The starting design is a 67-residue helical minibinder, and its target is a DinB family protein from Alicyclobacillaceae, possibly just one domain of it. All structures and outcomes here come from computation, with no laboratory measurement behind them.

Target sequence: MTKVAPFADAWLRHRLITSDILDGLTDDHALEFKPWDGAMSLRELVVHMLVAADMFTSTVQNGSFSRPNPDALPKPTTLAELRAATHDFTNRTKDQLASISDETYDKMIDTTQVFGQPLPAHALLGIMKDHEIHHKGQLFVYGRMLGMEKMPPIVRRTI

Starting binder: MKTEAEQAADIFFPGQEAVKKKLKKLAKERGIKEEDVANLAMYIAIMFYNDPDVIEEGVDLYLKKKQ

Modelled complex:
Amino acid sequence: MTKVAPFADAWLRHRLITSDILDGLTDDHALEFKPWDGAMSLRELVVHMLVAADMFTSTVQNGSFSRPNPDALPKPTTLAELRAATHDFTNRTKDQLASISDETYDKMIDTTQVFGQPLPAHALLGIMKDHEIHHKGQLFVYGRMLGMEKMPPIVRRTI
Amino acid sequence: MKTEAEQAADIFFPGQEAVKKKLKKLAKERGIKEEDVANLAMYIAIMFYNDPDVIEEGVDLYLKKKQ
Repeated sequence: MTKVAPFADAWLRHRLITSDILDGLTDDHALEFKPWDGAMSLRELVVHMLVAADMFTSTVQNGSFSRPNPDALPKPTTLAELRAATHDFTNRTKDQLASISDETYDKMIDTTQVFGQPLPAHALLGIMKDHEIHHKGQLFVYGRMLGMEKMPPIVRRTI
Repeated sequence: MKTEAEQAADIFFPGQEAVKKKLKKLAKERGIKEEDVANLAMYIAIMFYNDPDVIEEGVDLYLKKKQ
């Protein structure tokens, strides 16, 4: 078992809750919902979660911060497209995590331009999970405000 | 045409126009170089709640770490 494997499992359990929330939505107008002026729309929030996780795993693989390509961002216009993008990015991030060797997991990554110092890869992965959990919590609120009655648990026991 | 800093802000703060406006204002006031504004946006998005009333502390901490 690699050092990353327990982390990847924990991260995936949180990501699958995002998918569970999306599966509970029924109206494409949900994509444009904002809880207030200036908030992310539901679409923007979910895409941000997908892209952020991809950025963290790419950063670990590349050894330096890898900003997302703005031209490659998913631009879903329906719930079906948003779910498909979530599925595709989740599989991509799973595969990226699975490729992280024990050596890479412990490697110092040059994050100096952002954090003022290098950080070990496992610290960046910890931030990735913190970020995932933070926004997942926001998504529960979006779902409730959109009228979802049945909400998934905040910790998933199965994949 | 969007600058690199504006592209980064759109990536890290999608739809959050008040946050992006405040960040741009602070970056100009503090004399932060264009290439560093993208890194600043990333730092703020990672470490701070995305609220225009909160991010000034984050900007000042970023600059302190760059010293």

The binder's third helix supplies a hydrophobic face, with Met42, Tyr43, Ile46 and Met47 covering the target's Met55, Phe56, Phe65, Val114 and Phe115. Its first helix sets Ile11 against target Pro68 and Pro70, while Glu4 forms a salt bridge with target Arg67. In the following loop, Pro14 and Gln16 rest on target Met40, and from the fourth helix Tyr62 hydrogen-bonds to the backbone of target Gln113. Each mutant is built on and compared with the best design so far, called the template. Substitutions always refer to the binder.

In the E4F/A38I mutant, the predicted bond with the target is weaker than in the template. Phenylalanine in the first helix only grazes target Arg67, where glutamate made a salt bridge, while Ile38 in the third helix leans on that arginine as alanine did. The lost charge pair is a plausible cost, though the two substitutions are not separated.

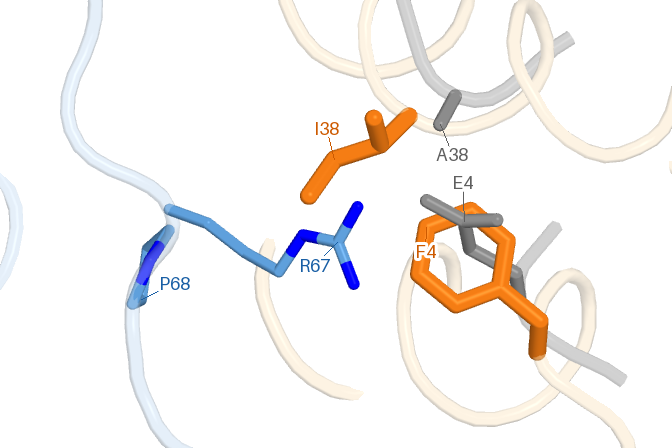
E4F and A38I near target Arg67 and Pro68, with old side chains in gray, new ones in orange and target residues in blue. Throughout, dashed lines are the polar contacts of just the one model drawn; the description keeps to bonds found in a majority of the models.

Taken as a pair, F12Y/Q16L appears to disfavor binding in the prediction. Binder Phe12 lay against target Met55, and Gln16 against target Met40. Tyrosine's hydroxyl might be awkward in such nonpolar surroundings, but the mutant cannot be placed reliably, so no contacts can support that idea.

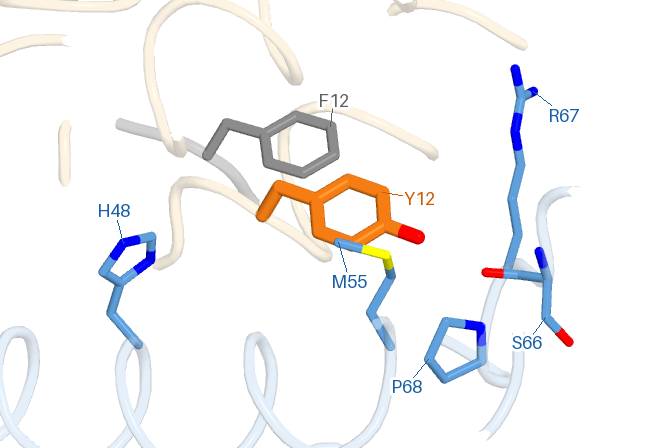
F12Y with target His48, Met55, Arg67 and Pro68.

The M42Y/Y62N mutant probably binds worse, according to the model. Tyr42 stays in the hydrophobic patch, reaching target Phe56 but giving up Arg67. Asn62, much shorter than tyrosine, loses both the hydrogen bond to the target's Gln113 backbone and the packing on Val114. Losing that anchor in the fourth helix may account for the decline.

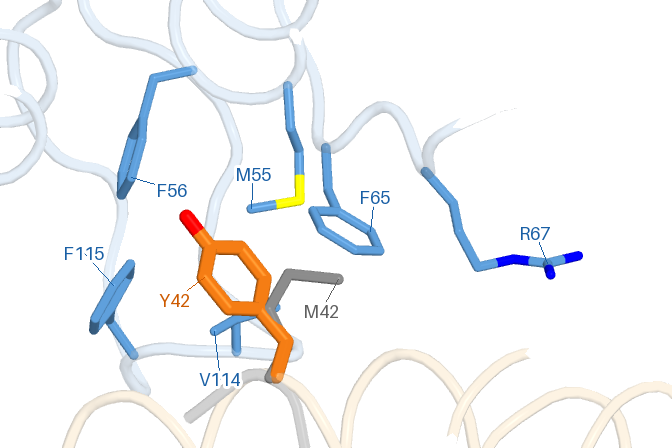
M42Y among target Met55, Phe56, Phe65, Arg67 and Val114.

With P14V/A38I, the modelled association is far weaker, and no dependable binding arrangement emerges. Binder Pro14 sat on target Met40 and Glu44, and its ring restricts the loop backbone as valine cannot. Since A38I also appeared in a milder setback, suspicion falls mainly on the loss of proline.

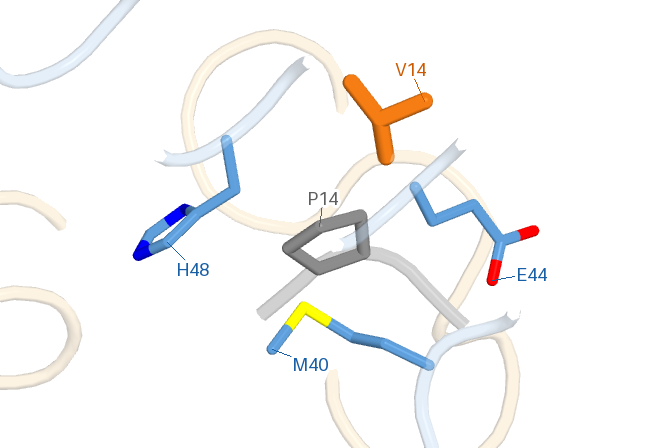
P14V beside target Met40, Glu44 and His48.

E4K/K66R is predicted to be roughly binding-neutral. Lys4 loses the salt bridge, as expected of a positive charge facing target Arg67. Near the binder's C-terminus, Arg66 hydrogen-bonds to the backbone of target Thr112, Gln113 and Val114, where lysine only brushed Gln113. Gain and loss may cancel, and the starting design remains the template.

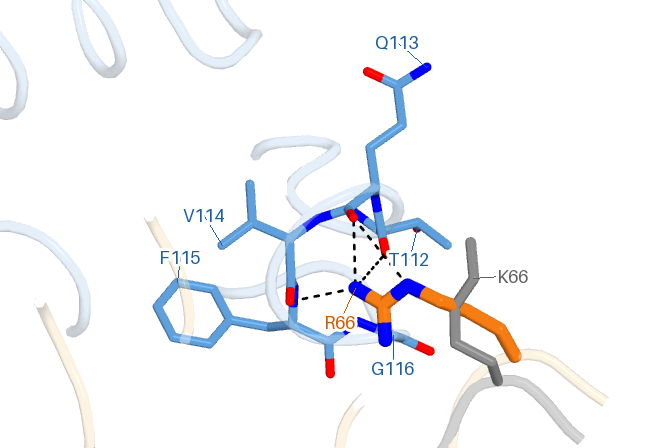
K66R along the target segment from Thr112 to Gly116.

The A45S/K66Q mutant is computed to bind better. Ser45, in the third helix, comes just within reach of target His48, where alanine had no lasting contact. Gln66 hydrogen-bonds to the backbone of target Thr112 and Gln113, a job well suited to an amide. That is the more visible change, although either substitution could contribute. Both enter the template.

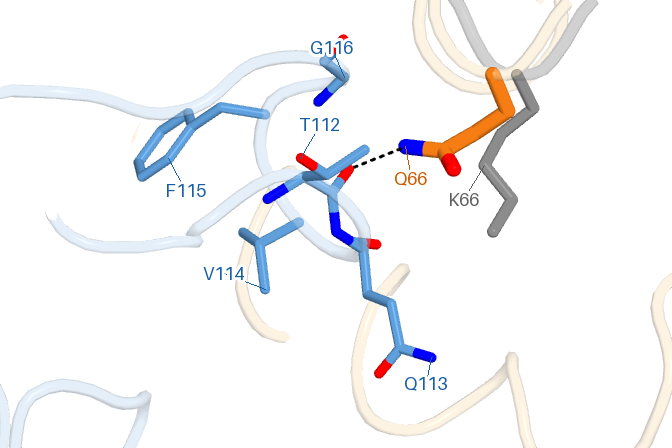
K66Q next to target Thr112, Gln113 and Val114.

In the F12M/M42I mutant, the predicted interaction is stronger than in the template. Flexible Met12 lies against target His48, whereas phenylalanine lay against Met55. Ile42 keeps methionine's partners, the target's Met55, Phe65, Arg67 and Val114, with a more compact side chain. Binder Ile11 gains a backbone hydrogen bond to target His48, and Ile46 now also reaches target Met55 and His131. The smaller pair seems to let the helices settle more snugly, and both substitutions are carried forward.

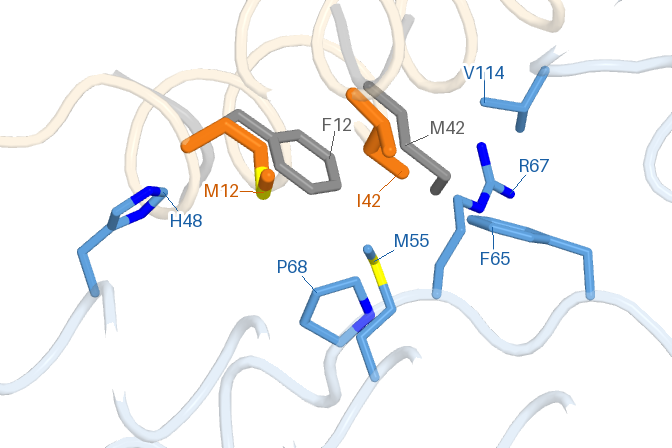
F12M and M42I with target His48, Met55, Phe65, Arg67 and Val114.

Together, G15L/I46V strongly disfavors predicted binding and leaves the binder's position uncertain. Gly15 lay close to target Lys34, Gly38, Ala39 and Glu44, so the loop may have no room for leucine. Valine shortens Ile46, which nestled among target Met55, Phe56, Phe115 and His131. Crowding at one site or a gap at the other could be responsible.

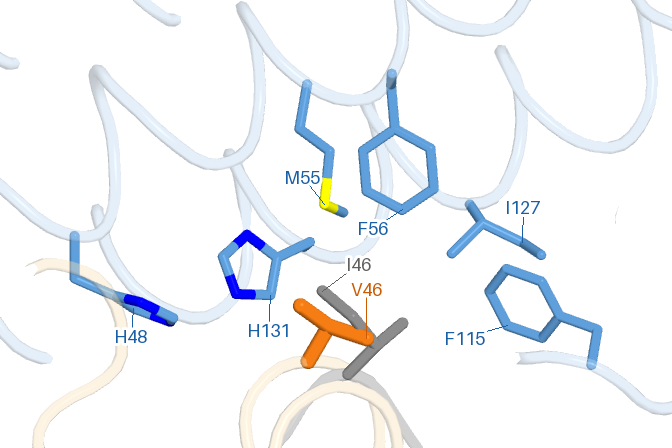
I46V among target Met55, Phe56, Phe115 and His131.

Q16M/K65F probably binds worse, by the calculation. Met16 extends the loop's contact from target Met40 to Glu44 and His48, and Phe65 in the binder's fourth helix rests on target Gly116, which lysine only skimmed. Elsewhere, however, Ile11 loses its hydrogen bond to target His48, Ala38 leaves target Arg67, and Tyr62 leaves target Val114. The local gains seem to come at the expense of the overall fit.

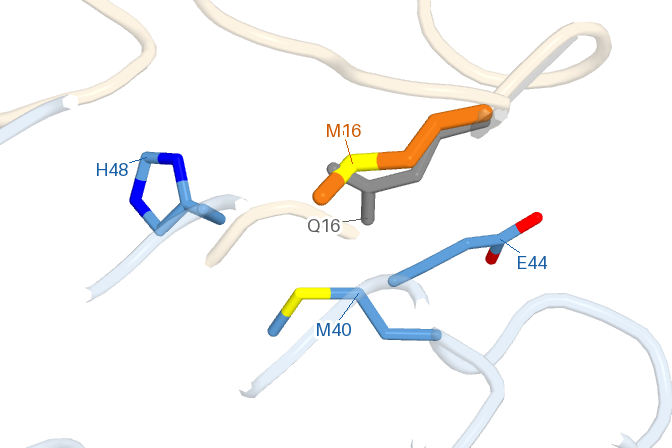
Q16M near target Met40, Glu44 and His48, with the old binder laid onto the new pose.

For Q16W/Q66H, the computed bond with the target is much weaker. Trp16 finds no stable partner, giving up glutamine's contact with target Met40. His66 keeps the hydrogen bond to the target's Thr112 backbone, adds one to Gln113 and lies against Phe115 and Gly116. The backbone hydrogen bond to target His48 passes from Ile11 to Met12, and Asn39 bonds to target Arg67 as Ala38 leaves it. With histidine so well engaged, the bulky tryptophan looks the likelier problem.

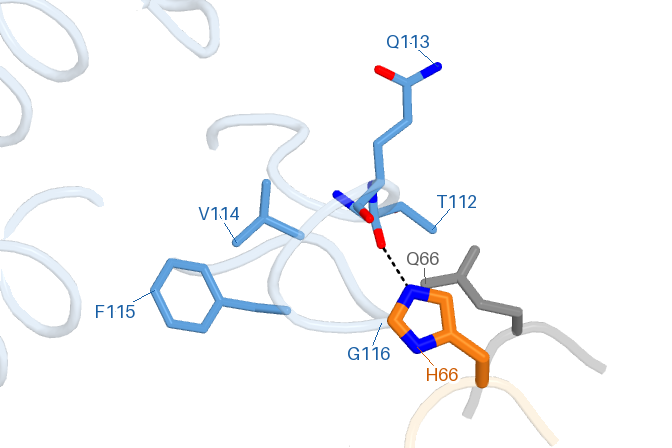
Q66H alongside target Thr112, Gln113, Phe115 and Gly116.

Jointly, P14I/A38K appears highly unfavorable for modelled binding, and no trustworthy complex results. The loop again loses the proline that met target Met40 and Glu44, while lysine brings a positive charge to where Ala38 touched target Arg67. Repulsion could contribute, but the similar result with P14V/A38I suggests that a branched hydrophobic residue cannot stand in for proline.

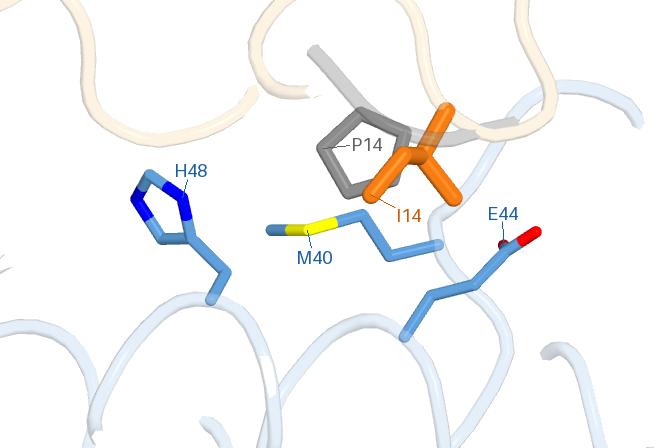
P14I near target Met40, Glu44 and His48, with the mutant laid onto the earlier design's pose.

The N39G/Y49F mutant is expected to bind less well. Gly39 retains little of asparagine's packing on target Gln113 and Val114, and glycine tends to loosen a helix. Phe49, in the loop after that helix, sits more firmly on target Trp36 than tyrosine did. This apparently cannot make up for other losses: Ile46 leaves target Phe115, Ala38 leaves Arg67, and Ile11's hydrogen bond to His48 disappears.

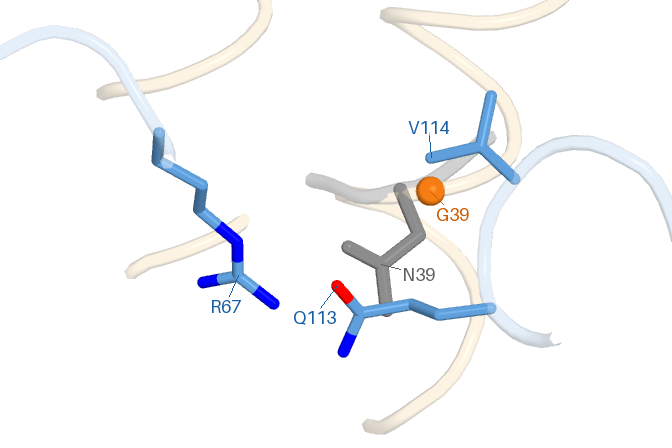
N39G facing target Arg67, Gln113 and Val114.

In the Q7I/Q66I mutant, predicted binding is about as strong as in the template. Ile7, in the first helix, makes a nonpolar contact with target Pro70, which glutamine hardly reached. Ile66 has no polar side chain to bond with the target's Thr112 backbone. Binder Lys65 settles on target Gly116, while Ile11 loses its hydrogen bond to His48. Added packing may balance the lost bonds, and the template is unchanged.

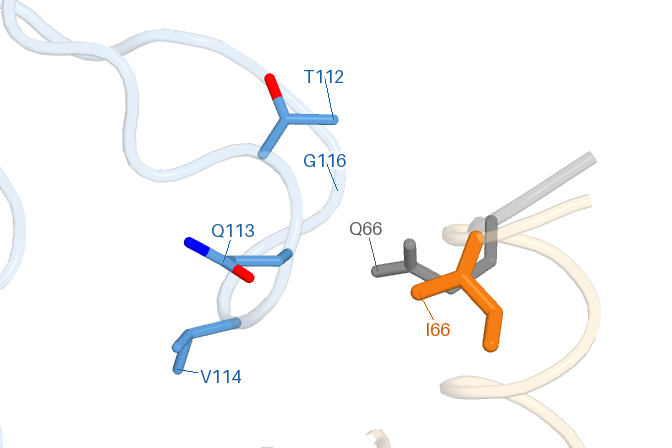
Q66I beside target Thr112, Gln113 and Gly116.

As a pair, Q16W/Q66Y sharply reduces predicted binding. Trp16 again makes no lasting contact, and Tyr66 merely grazes target Thr112 and Gly116 in place of glutamine's hydrogen bond. Met12 draws closer to the target, but both Ala38 and Ile42 leave target Arg67. Two large drops with different residues at position 66 strengthen the case against Trp16.

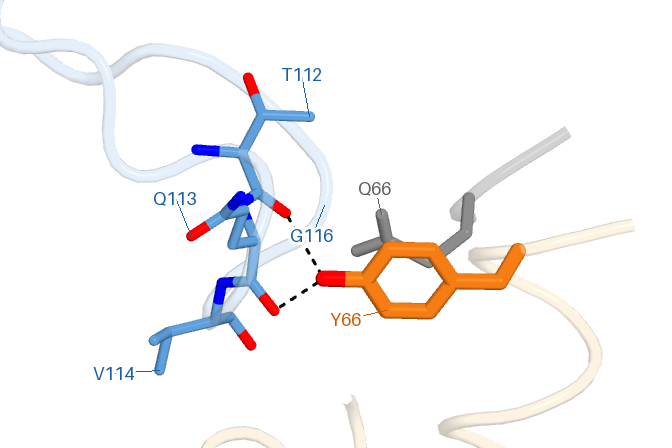
Q66Y near target Thr112, Gln113 and Gly116.

E4V/N39P probably binds worse, going by the model. Val4 touches target Arg67 but cannot form glutamate's salt bridge. Pro39 preserves the contacts with target Gln113 and Val114, yet proline lacks a backbone NH and may distort the third helix. Consistent with that, Ala38 parts from target Arg67 and Ile46 from target Met55.

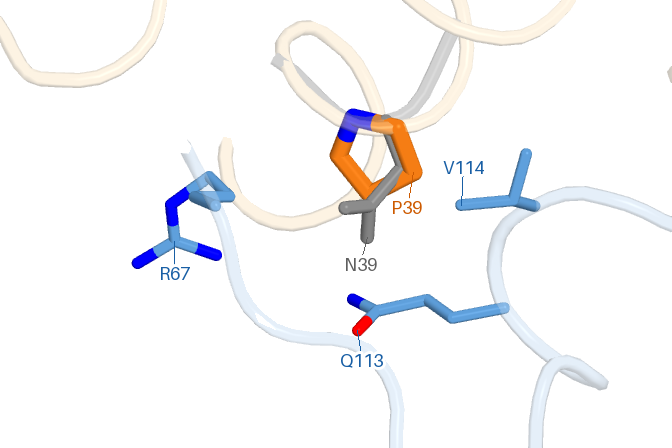
N39P with target Arg67, Gln113 and Val114.

With N39E/I42W, the modelled interaction is far weaker, and the binder has no well-defined placement. Glutamate adds a charge where Asn39 met target Gln113 and Val114, and tryptophan must fit where Ile42 sat among target Met55, Phe65, Arg67 and Val114. Overfilling that space is a reasonable guess, given that Tyr42 also came with a decline.

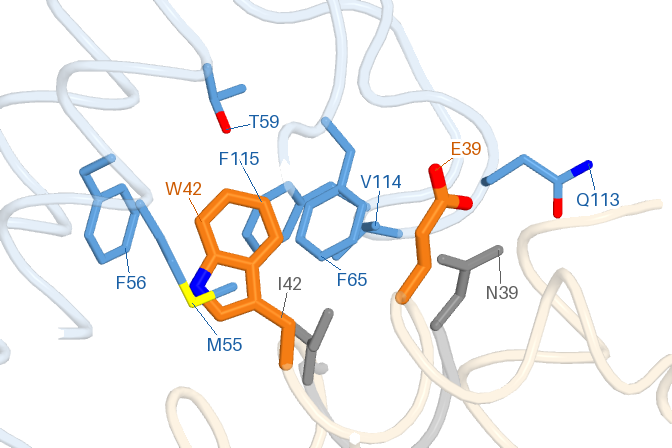
N39E and I42W with target Met55, Phe65, Gln113 and Val114.

Taken together, F48G/Y62W appears to favor binding in the prediction. Position 48, just after the binder's third helix, has no stable target contact as either phenylalanine or glycine, so any effect there is probably indirect. Trp62 hydrogen-bonds to the backbone of both target Gln113 and Val114, where tyrosine bonded to Gln113 and packed on Val114. Ile11 also reaches target Val51, Met12 gains a backbone hydrogen bond to His48, and Asn39 bonds to Arg67. The credit cannot be divided, and both substitutions are kept.

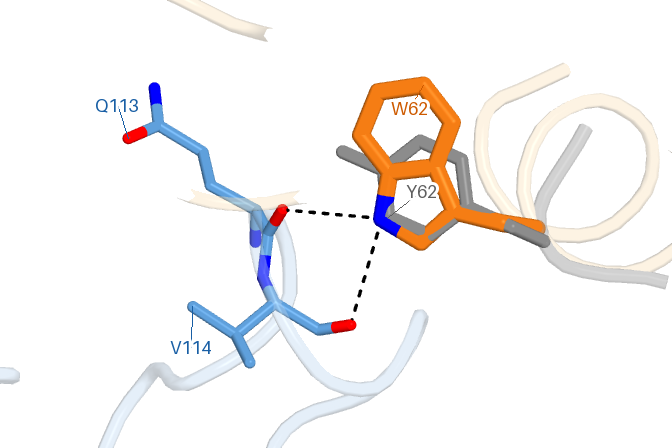
Y62W against target Gln113 and Val114.

This last template is the best design overall. It carries F12M/M42I/A45S/F48G/Y62W/K66Q, has a confidently modelled interface, and is predicted to bind far better than the starting design.

Final binder: MKTEAEQAADIMFPGQEAVKKKLKKLAKERGIKEEDVANLAIYISIMGYNDPDVIEEGVDLWLKKQQ

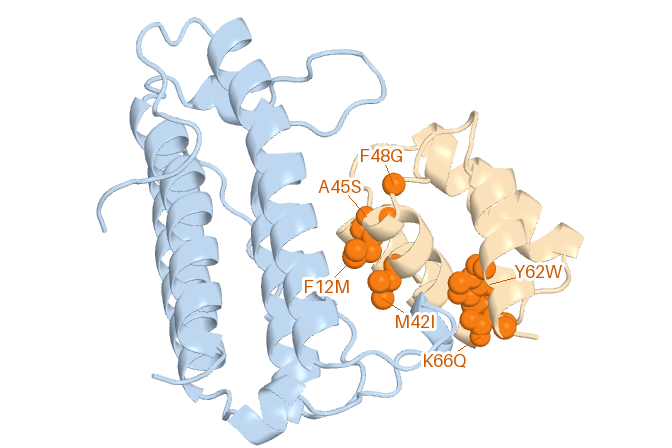
The final complex, with the target in pale blue, the binder in pale orange and the side chains that differ from the start as orange spheres.

For this target, the predictions favor a closely fitted hydrophobic center. Binder Ile42, Tyr43, Ile46 and Met47 cover the target's Met55, Phe56, Phe65, Val114 and Phe115, with medium-sized aliphatic side chains at positions 42 and 46. Ile11 supplies nonpolar packing on target Val51, Pro68, Pro70 and Leu73, and both it and flexible Met12 offer backbone hydrogen bonds to target His48.

Around that center, the predictions favor hydrogen-bond donors facing the target backbone from Thr112 to Val114, here Trp62 and Gln66, although position 66 tolerates some variety. Target Arg67 is well served by acidic Glu4, small Ala38 and polar Asn39, and the binder's first loop does best with Pro14, Gly15 and Gln16 retained.

The clearest things to avoid are replacing Pro14 and putting tryptophan at position 16. Large aromatics at 42, glycine or proline at 39, and shorter side chains at 46 or 62 also accompany weaker predicted binding. Because every mutant changes two residues, these preferences remain inferences, firmest where a pattern repeats.